# Nanobody replacements against a bacterial DUF503 domain-containing protein

Target sequence: MVVGVLKLRFRLFGVASLKEKRKVVKGIIGRIQTHFQAAAAETDLNDLHQSAEVGVTIVGNDARLINSRLDKIVDAVEAWGLAVITESEMEIIHL

Starting nanobody, numbered sequentially along the chain: QLQLVESGGGLVQAGGSMRLSCAASGTVFLSGRGWHRQAPGKQRELVAKIFRRRPDYDDSVKGRFTISRDNTKNTVYLQMNSLKVEDTAVYYCAAGRSKDGDFDYWGQGTQVTVSS

Computed backbone of the complex, before any changes:
């Protein structure tokens, strides 16, 4: 069993409140879930209105395929332009 | 866990070319990768960095050096062309998660010597 983990951090420009931030972050998470059928959630920085951390996971049996899919998720998130990616980290875990 | 190992350094004549490699071993893939160099008696300086697919270069090497990555091998390269004596240094590869060049992991260094 192979698990892929992606951690993204964002800067949200022009966001004045936690309510506005949560709408943007929920939009990113929802698009990841819909387009890639991946698990996604806000995992840190919940109390900051101009920053967010989103975690993404996928499970499978092929590390190369999981790496490729997570890389495509990052490309899509960047292309949507809803927020600026400031940090990106991926881990592939064999269980 | 991440370990970085440089290779490809050595002696080259001025005007020559050399390619450095930085293999990462471990289960972690960081979007920020970079090359620094340190000449004797000088501070370590950034040469090139790449965040995902976006490279950035020090002005002293623009047009001569190219950073690239192969994510399938978790390896980063520095192609160095039109080498000059002032490029002589120990070259260190680095990795981090940030686009700003904050690196958490460093290789052991590889010597590059450019002779006239």

All structures and binding effects described here are computed predictions, not laboratory measurements.

## R53→K

Binder R53, in CDR2, forms salt bridges with D71 and D75 on a target helix. In mutant R53→K, predicted binding is about preserved. Lysine makes the same bridges, suggesting that either positive side chain suits this acidic patch. The starting design remains the incumbent.

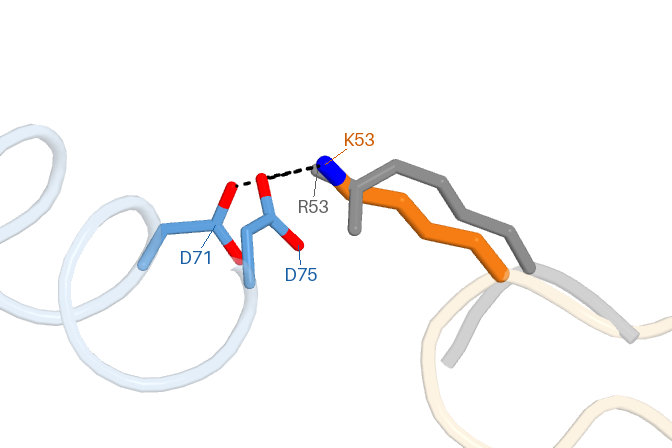
R53→K is shown with the old side chain gray, the new one orange, and target D71 and D75 blue. Here and below, any dashes link polar atoms that lie close in one sampled model; the text goes by what most predictions agree on, which may be fewer bonds.

## V28→L and R52→G

V28 in CDR1 rests against target E89 and E91, while R52 in CDR2 bridges to target D71, D75 and E78 and touches V74. Against the incumbent, this mutant is predicted to be far weaker. It has no reliable modelled placement. Glycine cannot supply the arginine's salt bridges, a plausible cost, though the leucine may also contribute.

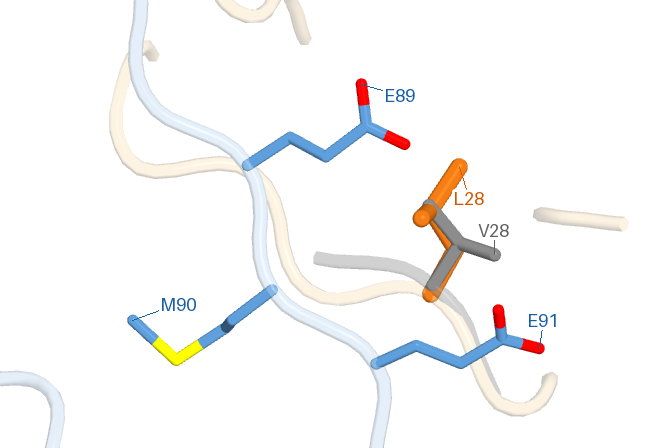
V28→L is shown with target E89, M90 and E91.

## F29→K and R97→H

F29 in CDR1 pairs its backbone with target M90 and touches I92. R97 in CDR3 pairs with target S88, contacts E87 and bridges to E89, near the positive K7. These replacements likely make a far looser binder than the incumbent. No dependable complex emerges, so the lost aromatic ring and the lost arginine both remain possible causes.

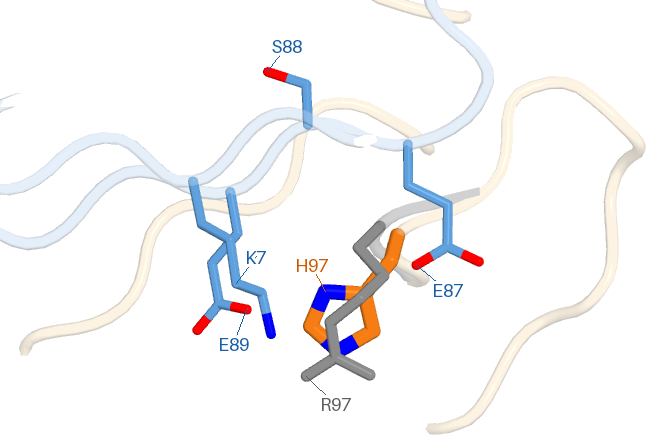
R97→H is shown with target K7, E87, S88 and E89.

## V28→N and R52→N

Binder V28 lies against target E89 and E91, and binder R52 engages the acidic helix. Following these replacements, the complex shows impaired predicted binding. Its geometry is uncertain, but asparagine offers neither valine's nonpolar surface nor arginine's reach, and either difference could matter.

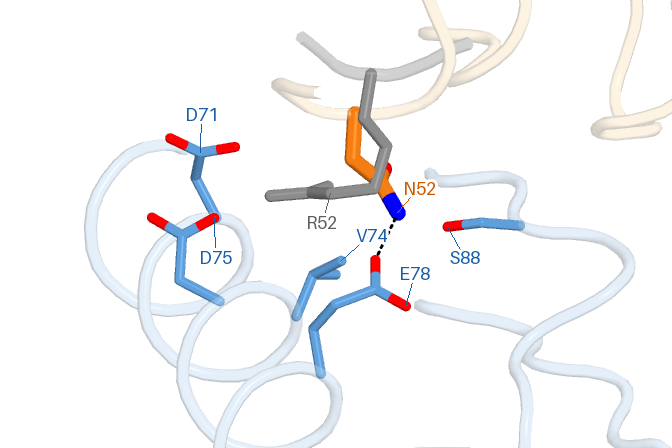
R52→N is shown with target D71, V74, D75 and E78.

## F51→Y

F51 in CDR2 sits against target strand residues I85, T86 and E87. In mutant F51→Y, predicted binding is greatly diminished. The binder cannot be placed with confidence. Since only a hydroxyl is added, the site may lack room or a hydrogen-bond partner for it.

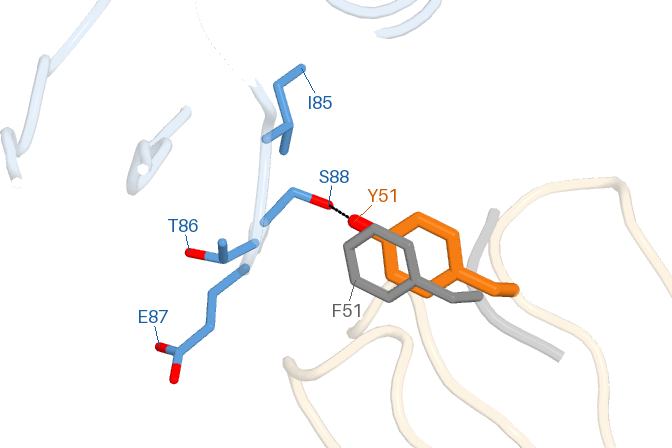
F51→Y is shown with target I85 through S88.

## R97→H

Binder R97, which contacts target E87 and S88 and bridges to E89, now changes alone. Compared with the incumbent, R97→H is computed to be far weaker. Although no trustworthy pose shows why, histidine appears to fit poorly here, and it could account for the earlier loss alongside F29→K.

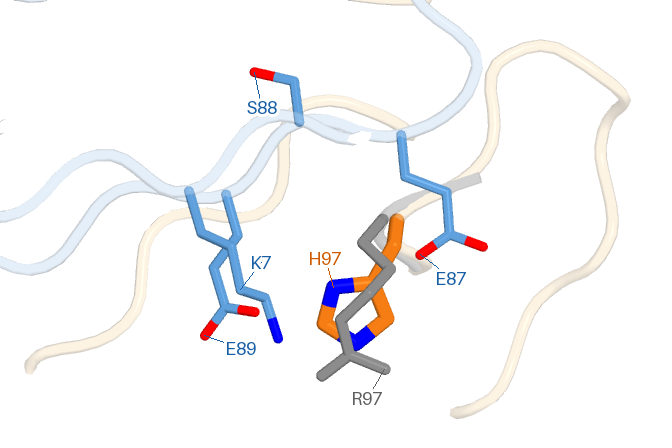
R97→H appears beside target K7, E87, S88 and E89.

## F29→Y and R97→P

Binder F29 meets target M90 and I92, while binder R97 bridges to target E89 close to K7. These replacements likely make a tighter binder, and the mutant becomes the incumbent.

Y29 keeps its backbone bond and adds packing against target M90. P97 gives up the salt bridge but retains target E87 and the backbone bond to S88. Binder S31 also gains a hydrogen bond to the target S88 backbone. Proline may stiffen the loop and relieve repulsion from target K7, though neither replacement is tested alone.

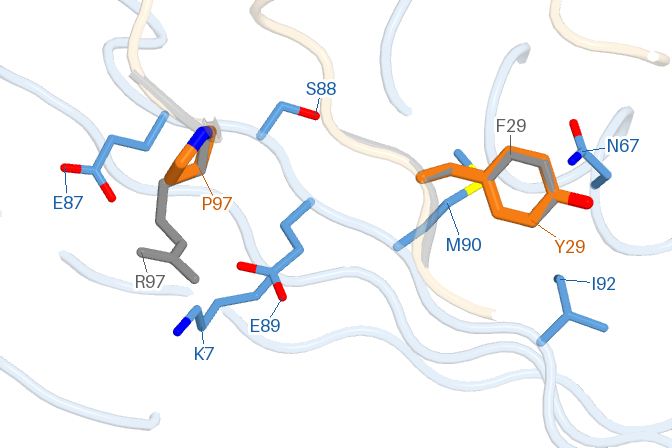
R97→P and F29→Y are shown with target K7, E87, S88, M90 and I92.

## Y29→D and R52→L

Binder Y29 covers target M90 and I92, and binder R52 bridges to target D71 and D75. After these replacements, modelled binding is impaired. D29 keeps the backbone bond but loses the packing and puts negative charge near target D71. L52 touches target V74 and I85 without any salt bridge. Binder T27, R53 and P97 also lose contacts. Charge repulsion and lost polar bonds probably both contribute.

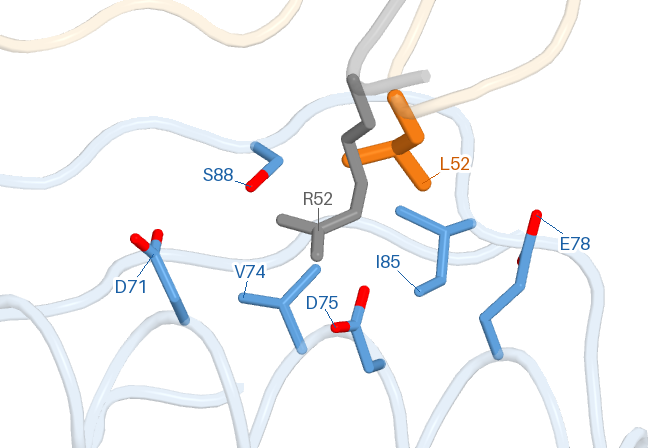
R52→L is shown with target D71, V74, D75 and I85.

## K99→R

K99 in CDR3 leans on target T86 and pairs with its backbone. In mutant K99→R, predicted binding is enhanced, making it the incumbent. R99 keeps those contacts and adds a hydrogen bond to the target I85 backbone, while binder R54 gains packing against target E78. Arginine's longer side chain probably reaches a backbone carbonyl that lysine misses.

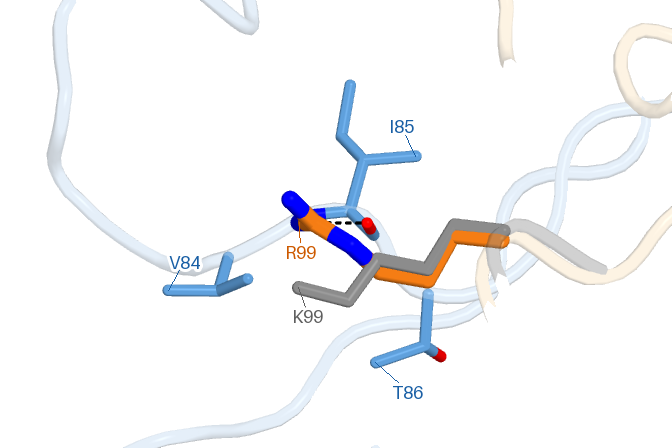
K99→R is shown with target V84, I85 and T86.

## Y29→F and P97→R

Binder Y29 contacts target M90 and I92, and binder P97 contacts target E87 and S88. Against the incumbent, restoring both starting residues is predicted to weaken binding. R97 recovers its bridge to target E89 but again approaches K7, and binder S31 loses its added bond. The tyrosine and proline pair thus appears to help with R99 present too.

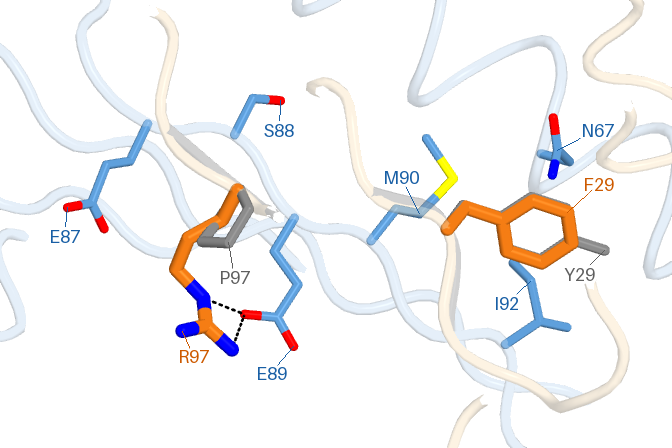
P97→R and Y29→F are shown with target E87, S88, E89, M90 and I92.

## L30→Y and R52→H

L30 in CDR1 touches target E89, while binder R52 bridges to target D71 and D75 beside V74. These replacements likely yield a tighter binder, which becomes the incumbent.

Y30 still rests on target E89. H52 lies against target D71 and V74 and hydrogen-bonds to D75. Binder framework residue N71 gains a hydrogen bond to target D71, binder R53 trades its D71 bridge for packing against target D75, and binder V28 and R54 lose some packing. A compact polar ring may fit the helix better than arginine, although the tyrosine could share the credit.

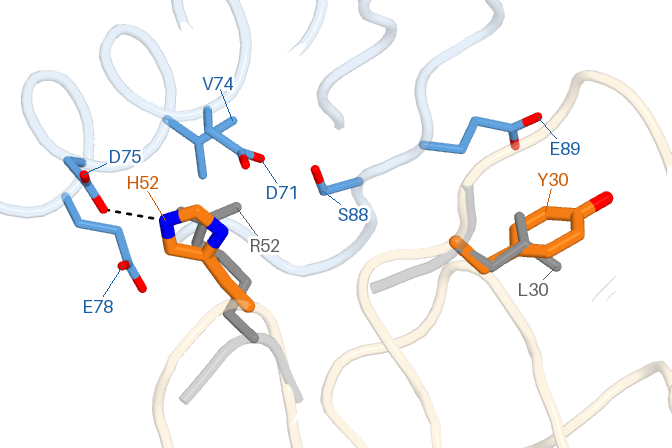
R52→H and L30→Y are shown with target D71, V74, D75 and E89.

## P97→H and R99→A

Binder P97 meets target E87 and S88, and binder R99 bonds to the target backbone at I85 and T86. Following these replacements, the complex shows severely impaired predicted binding. H97 adds a hydrogen bond to target E87 and contact with E89, while A99 loses the bond to target I85. The contacts alone hardly explain so large a drop, but losing proline's rigidity may matter.

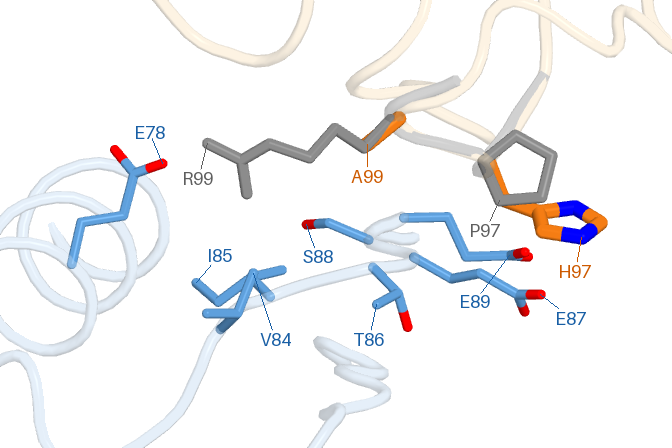
P97→H and R99→A are shown with target I85, T86, E87 and E89.

## T27→V and F51→V

T27 in CDR1 hydrogen-bonds to target E91 and pairs with the I92 backbone. Binder F51 covers target I85, E87 and S88. In this mutant, predicted binding is sharply diminished. No convincing arrangement is found. Valine lacks both threonine's hydroxyl and phenylalanine's broad surface, so either replacement could be responsible.

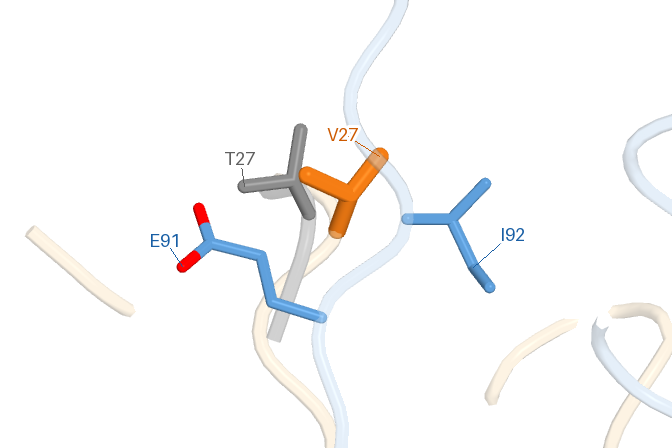
T27→V, laid onto the earlier design's pose, is shown with target E91 and I92.

## H52→R and P97→R

Binder H52 contacts target D71, V74 and D75, and binder P97 sits on target E87. Relative to the incumbent, the double arginine mutant is computed to be far weaker. R52 bridges to target D75 and E78, and R97 to target E89, again near K7. Binder N71 loses its hydrogen bond, and binder F51 and R53 lose some packing. Added salt bridges apparently do not compensate for a poorer fit.

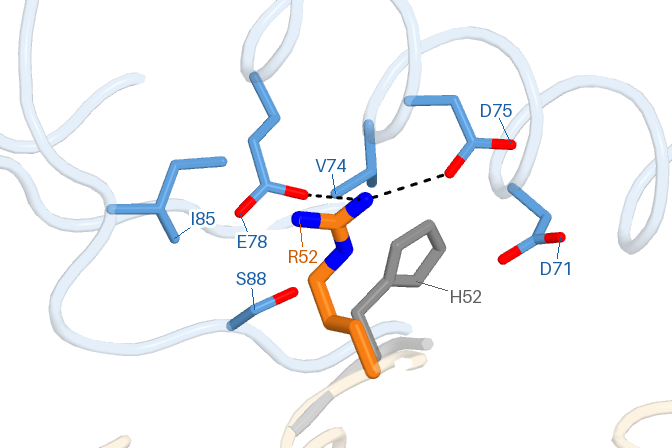
H52→R is shown with target D71, V74, D75 and E78.

## R53→G and P97→L

Binder R53 bridges to target D75, and binder P97 adjoins target E87 and S88. These replacements likely make the binder far looser than the incumbent. Its position on the target is unresolved. Both changes could make their loops more flexible, and glycine also removes a charge that complements the helix.

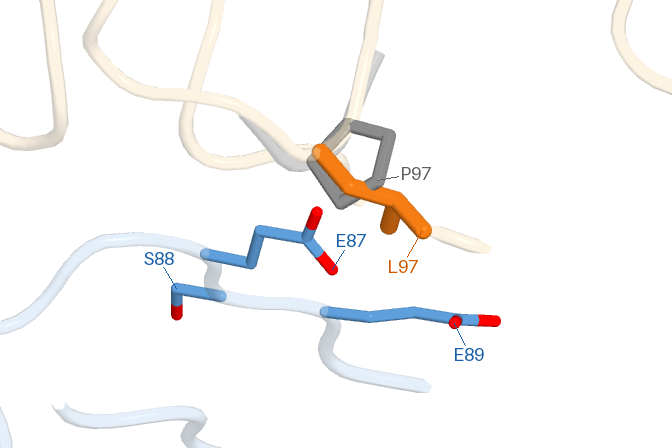
P97→L is shown with target E87, S88 and E89.

## S31→M and H52→M

S31 in CDR1 bonds to target S88 through both backbone and side chain, while binder H52 bonds to target D75. With both methionines, the complex shows greatly impaired predicted binding. No reliable contacts can be read. Methionine cannot reproduce those side-chain hydrogen bonds and may be too bulky at position 31.

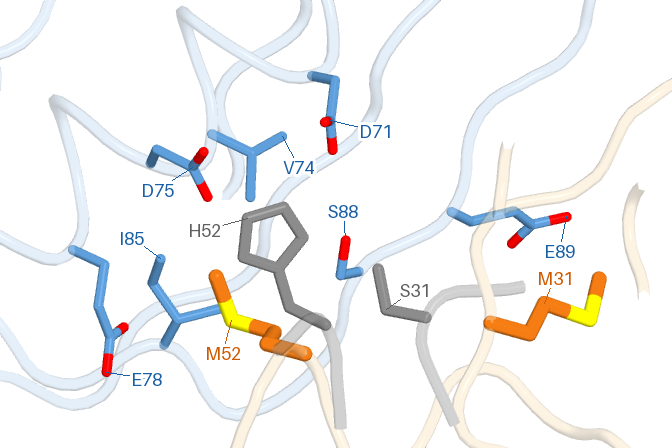
H52→M and S31→M are shown with target D71, V74, D75 and S88.

## T27→Y and Y30→R

Binder T27 hydrogen-bonds to target E91, and binder Y30 lies on target E89. In this mutant, predicted binding is diminished. Y27 keeps its backbone pairing but leaves target E91 to rest against I92 and H94. R30 adds a bridge to target E89, while binder H52 loses contact with target D71. The lost E91 bond may outweigh the gains, though the two effects cannot be separated.

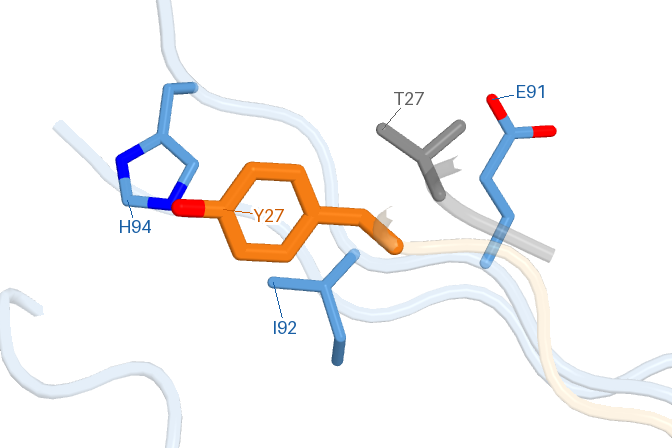
T27→Y is shown with target E91, I92 and H94.

## The final design and what the target wants

The best design carries F29→Y, L30→Y, R52→H, R97→P and K99→R. It is predicted to bind far better than the start, with a confidently modelled interface.

Final sequence: QLQLVESGGGLVQAGGSMRLSCAASGTVYYSGRGWHRQAPGKQRELVAKIFHRRPDYDDSVKGRFTISRDNTKNTVYLQMNSLKVEDTAVYYCAAGPSRDGDFDYWGQGTQVTVSS

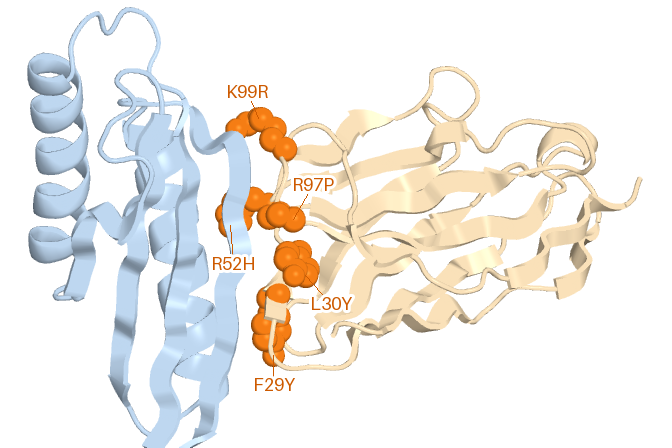
The final complex is shown with the target pale blue, the binder pale orange, and side chains that differ from the start as orange spheres.

The predictions favor a binder that follows the target strand, with binder positions 27, 29, 31, 97 and 99 making backbone hydrogen bonds. In CDR1, they favor small hydroxyl side chains at 27 and 31 for target E91 and S88, and tyrosines at 29 and 30 for packing. In CDR3, they favor proline at 97 and arginine at 99.

In CDR2, the preferred set is phenylalanine at 51 against the strand, histidine at 52 against the helix, and positive charge at 53 for target D75. Binder R54 bridges to target E78 but is never varied.

The clearest things to avoid are tyrosine at 51 and histidine at 97, each unfavorable alone. Mutants that put a charge at 29 or glycine in CDR2 also fare poorly, though, like most of these preferences, that rests on paired replacements. Despite the acidic surface, the predictions favor close fit and well-placed hydrogen bonds over simply adding salt bridges.